Student: The site on KhpA, a bacterial RNA-binding protein, features the target's only tryptophan, on a strand beside a helical surface. An antibody Fv is set against it, with each chain numbered sequentially.

The target sequence is: MKDFIDFLVKKIVKNPDAVSIDETSEGTNFMFLISVDPTDMGLLIGKEGRTINSIRTLAKARAVKENIWVDVNVKETQV

The starting design is: VH: QVQLVESGGGVVQPGRSLRLSCAASGFTFSDYVMHWVRQAPGKGLEWVAVIMNDGSNKYYTDSVKGRFTISRDNSKNTLYLQMNTLRAEDTAVYYCARHIYILLLELPSIVDVWGKGTTVTVSS VL: DIQMTQSPSSLSASVGDRVTITCRASQSRGNDLNWYQQKPGKAPKLLIYAASTLQSGVPSRFSGSGSGTDFTLTISSLQPEDFATYYCQQDWLGRLTFGGGTKVEIK

The two are predicted to dock like this:
Amino acid sequence: MKDFIDFLVKKIVKNPDAVSIDETSEGTNFMFLISVDPTDMGLLIGKEGRTINSIRTLAKARAVKENIWVDVNVKETQV
Amino acid sequence: QVQLVESGGGVVQPGRSLRLSCAASGFTFSDYVMHWVRQAPGKGLEWVAVIMNDGSNKYYTDSVKGRFTISRDNSKNTLYLQMNTLRAEDTAVYYCARHIYILLLELPSIVDVWGKGTTVTVSS
Amino acid sequence: DIQMTQSPSSLSASVGDRVTITCRASQSRGNDLNWYQQKPGKAPKLLIYAASTLQSGVPSRFSGSGSGTDFTLTISSLQPEDFATYYCQQDWLGRLTFGGGTKVEIK
């Protein structure tokens, strides 16, 4: 799952080397926190949040095949 | 034609048990995550429990843990809620709900279909 | 851990009024927010998903906006059939979280 989210995010942003995915888990609950270069935050979120929601939907579809629950969030940007 | 029909509600004394059923029709039941959501009289919606498509991985709201069990029989297109050690605060209308959690690229992750509800009243 | 704060808890309005209901999530989740309408004695009905997309069959006087943590449901011209309770909703790890609801009453 982590590598799948990493792949998707790196295809979207201009600075793929700044991408990191932090994974935490509790039982079959998996939480992923996406970090990107601050200049890529707009690309990752997308218009009205559509891009991050699409990533979330794809992660949920894969999560059902793996019998896990997933949550995907974006790390708040520091200015 | 997509339909969810709950049954098994009634009036019971505190400490008793009830089993709710939700009969599904008009869709492939085993493709969907299913929920129970309840609503106490004059109150808002409260999520109760979720079960994954294949019946694995179940979660409950804290107030019902250890007392309620969600289950499903995909061969019978039926969702269940076993409610043990009922309390007055469990008095509510109980809805079953279909969650589009896994659908393909162009469909959102949403709870789109609700049953009509079945009423559970816990009183002495 | 996810909380949904919905405001106001109730409002009174007349037919033809513009009504605005707000929802605040405790965490930023993009546009992953849904709106439901519930009439007395009926099950909830999905109105809006993904913050702004109308469900099939929902009148165009309903609109949704917002992303991140702050979301708005607007009814541009209130009709008699719109007197109901409205709920915002998100899911987290497959679990559902609902706002406290906003009851829209006739003035």

How should I read the results?

Tutor: Every structure and binding effect here is computed, and none is measured. Binder residues carry VH or VL; all others belong to the target.

Student: What does VL Leu93Ser do? This CDR-L3 leucine lies against Asn29, Met31, Trp69, Val70 and Asp71.

Tutor: By the model, the variant is less likely to bind. No reliable pose emerges; serine is probably too small and polar to cover these strands.

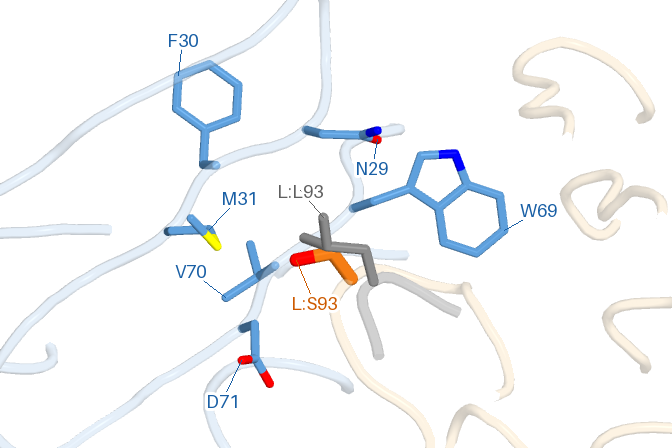
VL Leu93Ser by Met31, Trp69 and Asp71, with the old side chain gray, the new one orange and target residues blue. Only one of the repeated predictions is pictured each time, with dashes for its possible hydrogen bonds; a bond that most other predictions lack is treated as absent in the text.

Student: And VH Ile102Pro, in CDR-H3, where isoleucine touches Ala61 and Val64?

Tutor: Predicted binding is about the same, so we keep the starting design. Proline only grazes Ala61, and VH Ser109 loses its hydrogen bond to Lys60, but VL Arg29 gains one to Asn73, perhaps compensating.

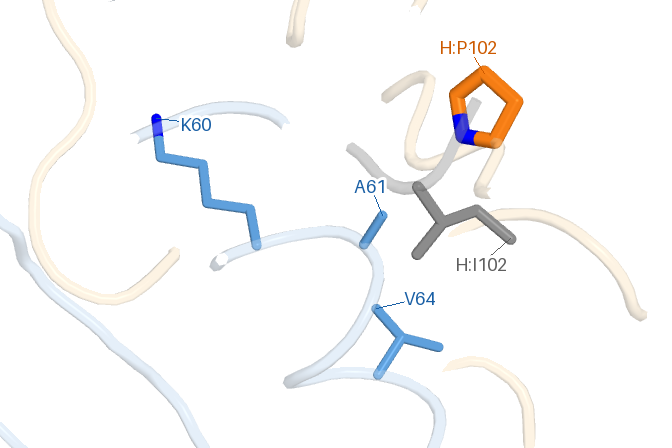
VH Ile102Pro near Lys60, Ala61 and Val64.

Student: VH Asp54 in CDR-H2 just brushes Asn67. What about VH Asp54Leu?

Tutor: The model sees little difference, and the mutation is left out. Leucine finds no lasting contact, suggesting a peripheral position.

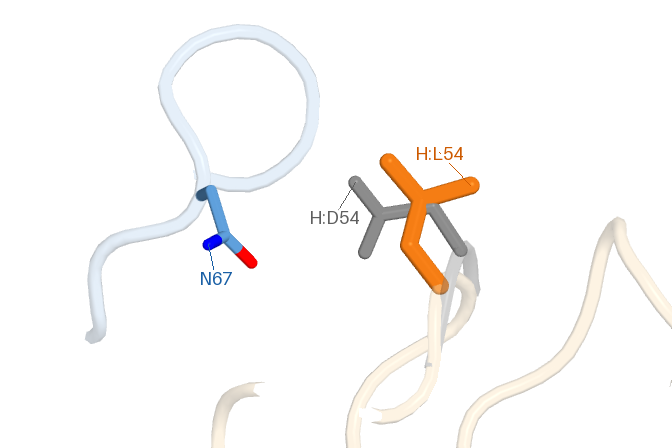
VH Asp54Leu near Asn67.

Student: VH Ser109Gly removes the CDR-H3 serine that hydrogen-bonds to Lys60. What follows?

Tutor: Binding becomes less likely in the model, with no dependable pose. That bond also disappears in both neutral trials, so extra loop flexibility may be the better explanation.

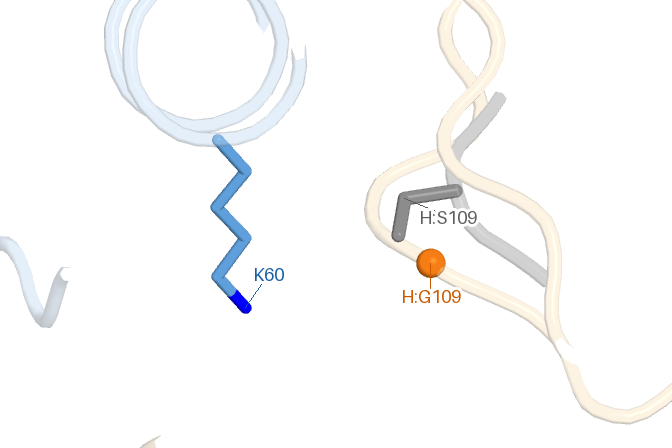
VH Ser109Gly near Lys60.

Student: In CDR-H2, VH Asn57 rests on Trp69 and hydrogen-bonds to Thr28 and the Asn67 backbone. How does VH Asn57Asp fare?

Tutor: It is less likely to bind, by the model, and has no convincing pose. Aspartate adds a charge and cannot donate hydrogen bonds as the amide does, which may break that network.

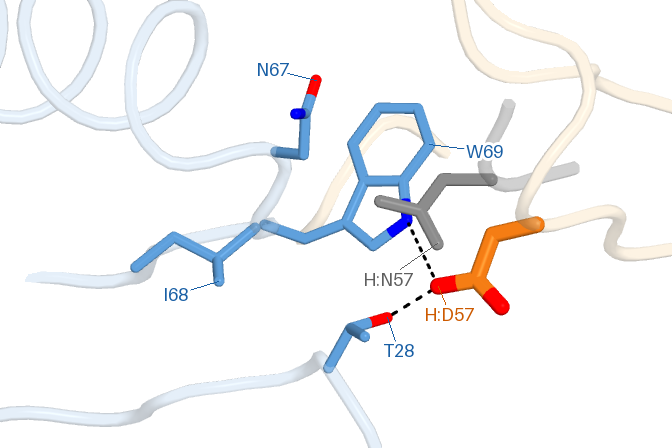
VH Asn57Asp by Thr28, Asn67 and Trp69.

Student: What about VH Pro108Gly? This CDR-H3 proline has no stable target contact.

Tutor: The model finds this far more likely to bind, making it the best design so far. Glycine barely reaches Thr57, but new packing joins VH Val33 to Val64, VH Met52 to Ile68 and VH Tyr101 to Ala61, while a few other contacts lapse. Freeing the backbone plausibly lets the loop settle better.

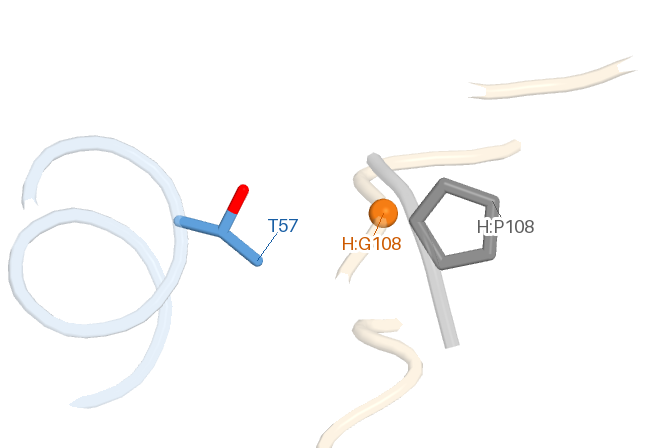
VH Pro108Gly near Thr57.

Student: VL Thr53 in CDR-L2 also lacks a steady contact. What does VL Thr53Asp do?

Tutor: The predicted chance of binding hardly moves, so it is not kept. Aspartate does form a salt bridge with Arg50, but the cost of shedding water may cancel the gain.

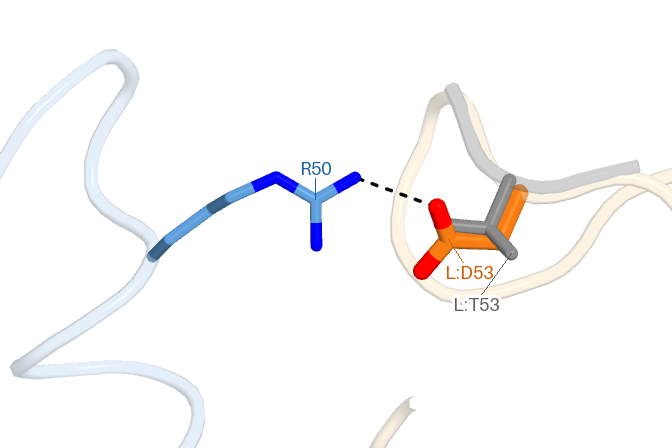
VL Thr53Asp near Arg50.

Student: And VH Leu107Met, where CDR-H3 meets Ser54, Thr57 and Leu58?

Tutor: Binding is more likely, by the model, and the mutation joins the best design so far. Methionine keeps those contacts and its backbone hydrogen-bonds to Asn53, while VH Tyr101 reaches Thr57. A flexible, unbranched side chain may fit this helix more comfortably.

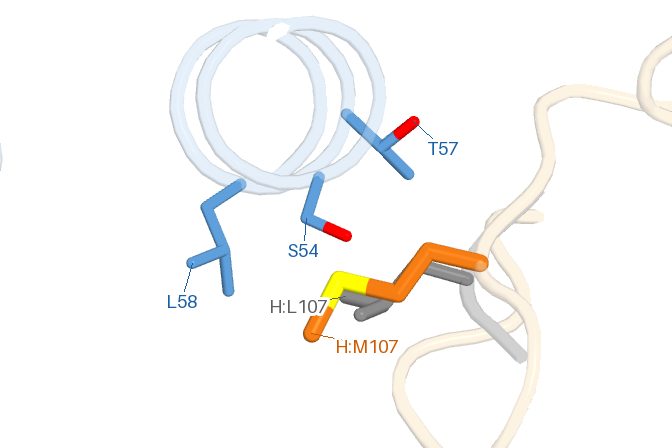
VH Leu107Met against Ser54, Thr57 and Leu58.

Student: VH Tyr59 in CDR-H2 touches Trp69 and both packs against and hydrogen-bonds to Asn29. What happens with VH Tyr59Val?

Tutor: This becomes the best design so far, being more likely to bind in the model. Valine retains only the Trp69 contact. Losing contacts does not explain a gain, though the ring may have crowded the site.

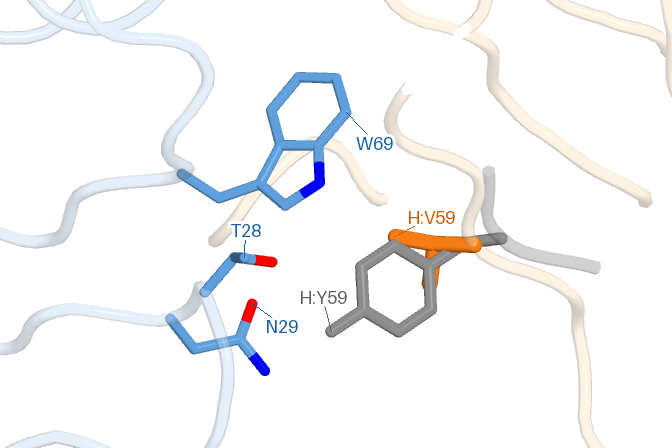
VH Tyr59Val near Thr28, Asn29 and Trp69.

Student: What of VL Asp91Thr? The CDR-L3 aspartate forms a salt bridge with Lys60.

Tutor: The model makes it far less likely to bind. Threonine holds no steady contact, and VH Tyr101 and VH Met107 lose part of their grip on the helix. The charge pair may anchor the surrounding packing.

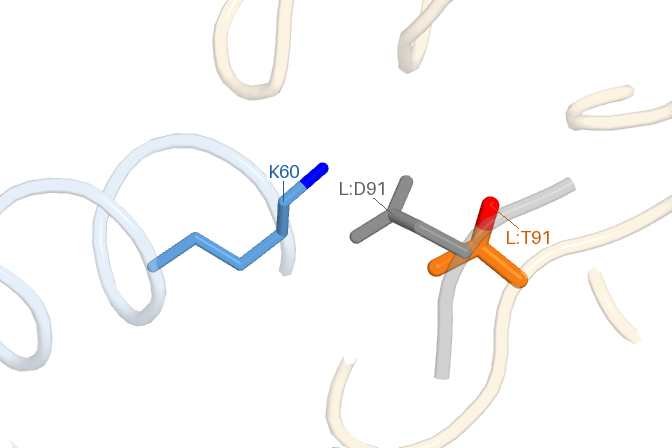
VL Asp91Thr near Lys60.

Student: VH Val50, in CDR-H2, sits against Trp69. How about VH Val50Phe?

Tutor: Predicted binding is much less likely. No trustworthy pose is found, presumably because the ring takes space that Trp69 needs.

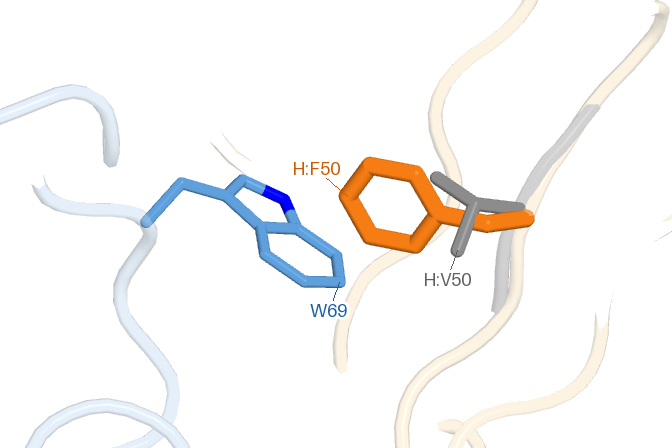
VH Val50Phe, overlaid on the earlier design's pose, beside Trp69.

Student: What does VH Tyr101Thr do? This CDR-H3 tyrosine spans Thr57, Lys60, Ala61 and Val64.

Tutor: It leaves the design far less likely to bind, by the model. Threonine reaches only Ala61, and seems too short to cover successive helical turns.

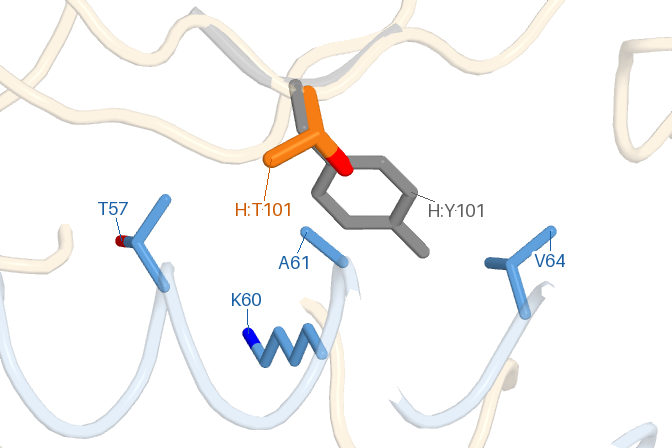
VH Tyr101Thr by Thr57, Lys60, Ala61 and Val64.

Student: Back at the salt bridge to Lys60, what about VL Asp91Ser?

Tutor: The modelled likelihood of binding falls sharply. Serine makes no lasting contact and the pose shifts, with VH Tyr101 leaving Thr57 and Ala61 for Trp69. Two neutral replacements now suggest that the negative charge matters.

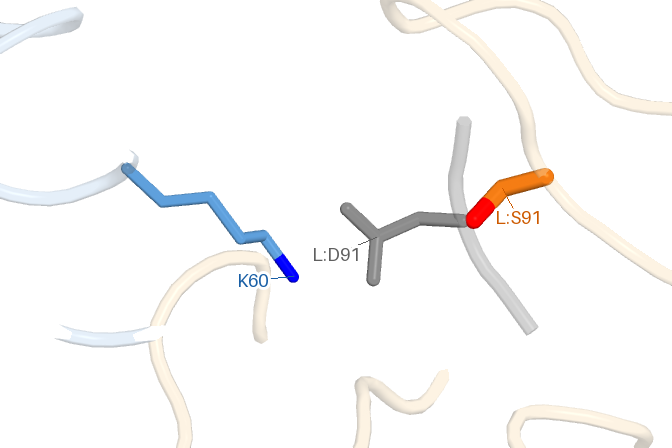
VL Asp91Ser near Lys60.

Student: And VL Leu93Phe, replacing the leucine that covers the strands around Met31 and Trp69?

Tutor: It is far less likely to bind, the model says. Phenylalanine keeps all the leucine's partners and adds Phe30, while VH Glu106 stops packing on Arg50. The contacts offer no clear cause; the larger ring may fit awkwardly.

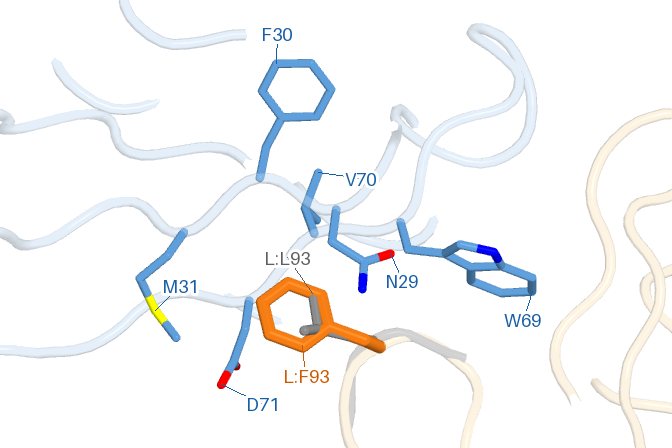
VL Leu93Phe by Phe30, Met31 and Trp69.

Student: What does VL Leu93Ala do on that same patch?

Tutor: By the model, binding is again much less likely. Alanine loses the packing and makes only a backbone hydrogen bond to Asp71. Taken with serine and phenylalanine, this suggests a space suited to leucine's size and shape.

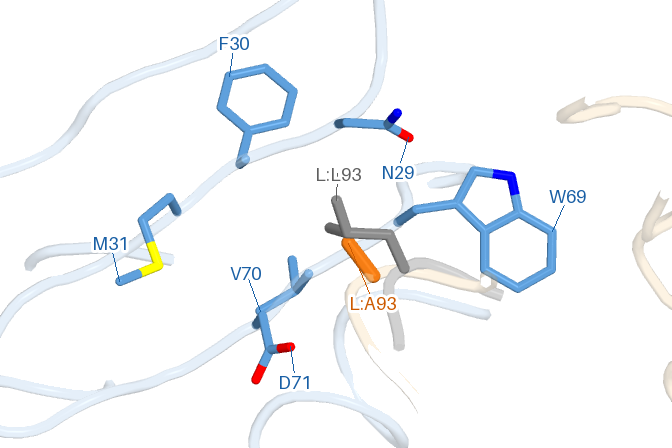
VL Leu93Ala by Met31, Trp69 and Asp71.

Student: How does VH Tyr101Trp fare, where tyrosine covers the helix from Thr57 to Val64?

Tutor: The prediction is that it is less likely to bind. Tryptophan touches the same residues, but VL Arg29 moves near the like-charged Lys60 and VH Glu106 loses its packing on Arg50. Both shifts also accompany threonine, so tyrosine may best maintain the overall fit.

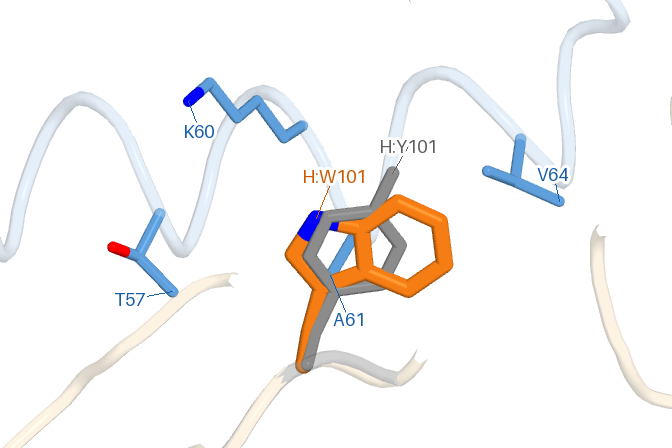
VH Tyr101Trp against Thr57, Lys60, Ala61 and Val64.

Student: VH Met52 in CDR-H2 contacts Val64, Asn67, Ile68 and Trp69. What about VH Met52Ser?

Tutor: That lowers the modelled chance of binding. Serine keeps only Trp69, probably leaving a gap where the helix leads into the strand.

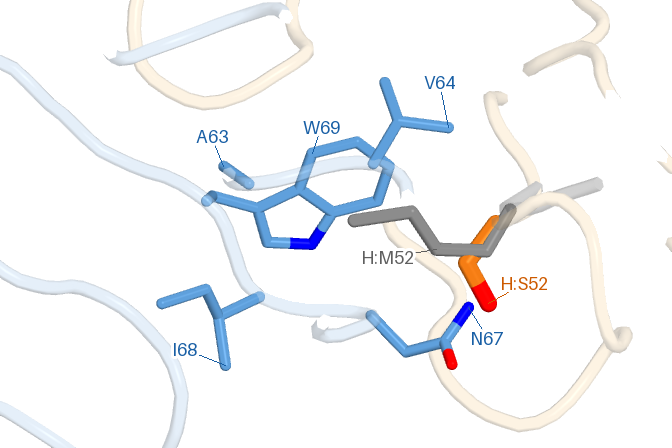
VH Met52Ser near Val64, Asn67, Ile68 and Trp69.

Student: And VH Met107Val? Methionine lies on Ser54, Thr57 and Leu58, with a backbone bond to Asn53.

Tutor: The model rates it less likely to bind. Valine loses both Leu58 and the Asn53 bond. Since leucine reaches Leu58 but also trails methionine, length and flexibility both seem useful.

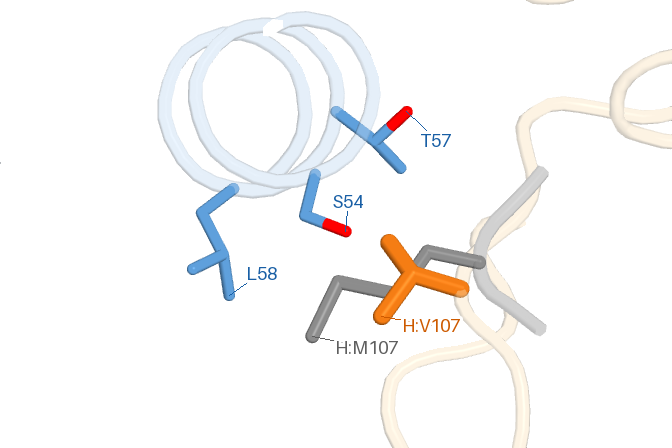
VH Met107Val by Ser54, Thr57 and Leu58.

Student: Which design is best overall?

Tutor: The one carrying VH Pro108Gly + VH Leu107Met + VH Tyr59Val. By the model, it is far more likely to bind than the start, and its interface is confidently predicted.

Its sequence is: VH: QVQLVESGGGVVQPGRSLRLSCAASGFTFSDYVMHWVRQAPGKGLEWVAVIMNDGSNKVYTDSVKGRFTISRDNSKNTLYLQMNTLRAEDTAVYYCARHIYILLLEMGSIVDVWGKGTTVTVSS VL: DIQMTQSPSSLSASVGDRVTITCRASQSRGNDLNWYQQKPGKAPKLLIYAASTLQSGVPSRFSGSGSGTDFTLTISSLQPEDFATYYCQQDWLGRLTFGGGTKVEIK

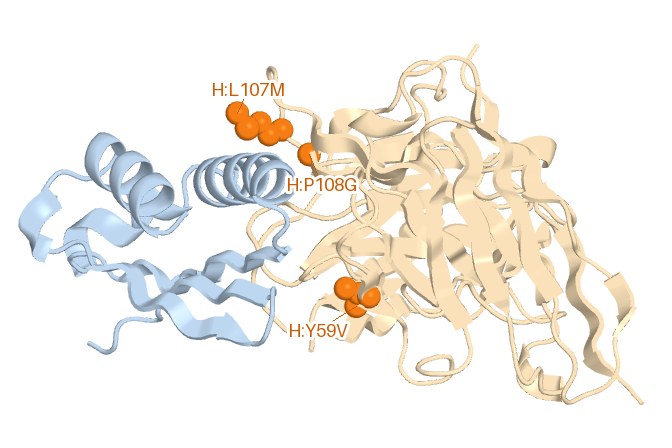
The whole final complex, with the target pale blue, the binder pale orange and side chains that differ from the start as orange spheres.

Student: What does this target want from a binder?

Tutor: Around Trp69, the predictions favor closely fitted nonpolar side chains: valines at VH 50 and VH 59, methionine at VH 52 and leucine at VL 93, with asparagine at VH 57 supplying hydrogen bonds. Along the helix, they favor tyrosine at VH 101, methionine at VH 107 and aspartate at VL 91 to pair with Lys60. In the CDR-H3 backbone, glycine is favored at VH 108, though it is disfavored at VH 109 in the starting design.

They argue against neutralizing VL Asp91, charging VH 57, shrinking the main packing residues, or putting larger rings at VH 50, VH 101 or VL 93. Extra contacts alone, even a salt bridge to Arg50, need not improve predicted binding.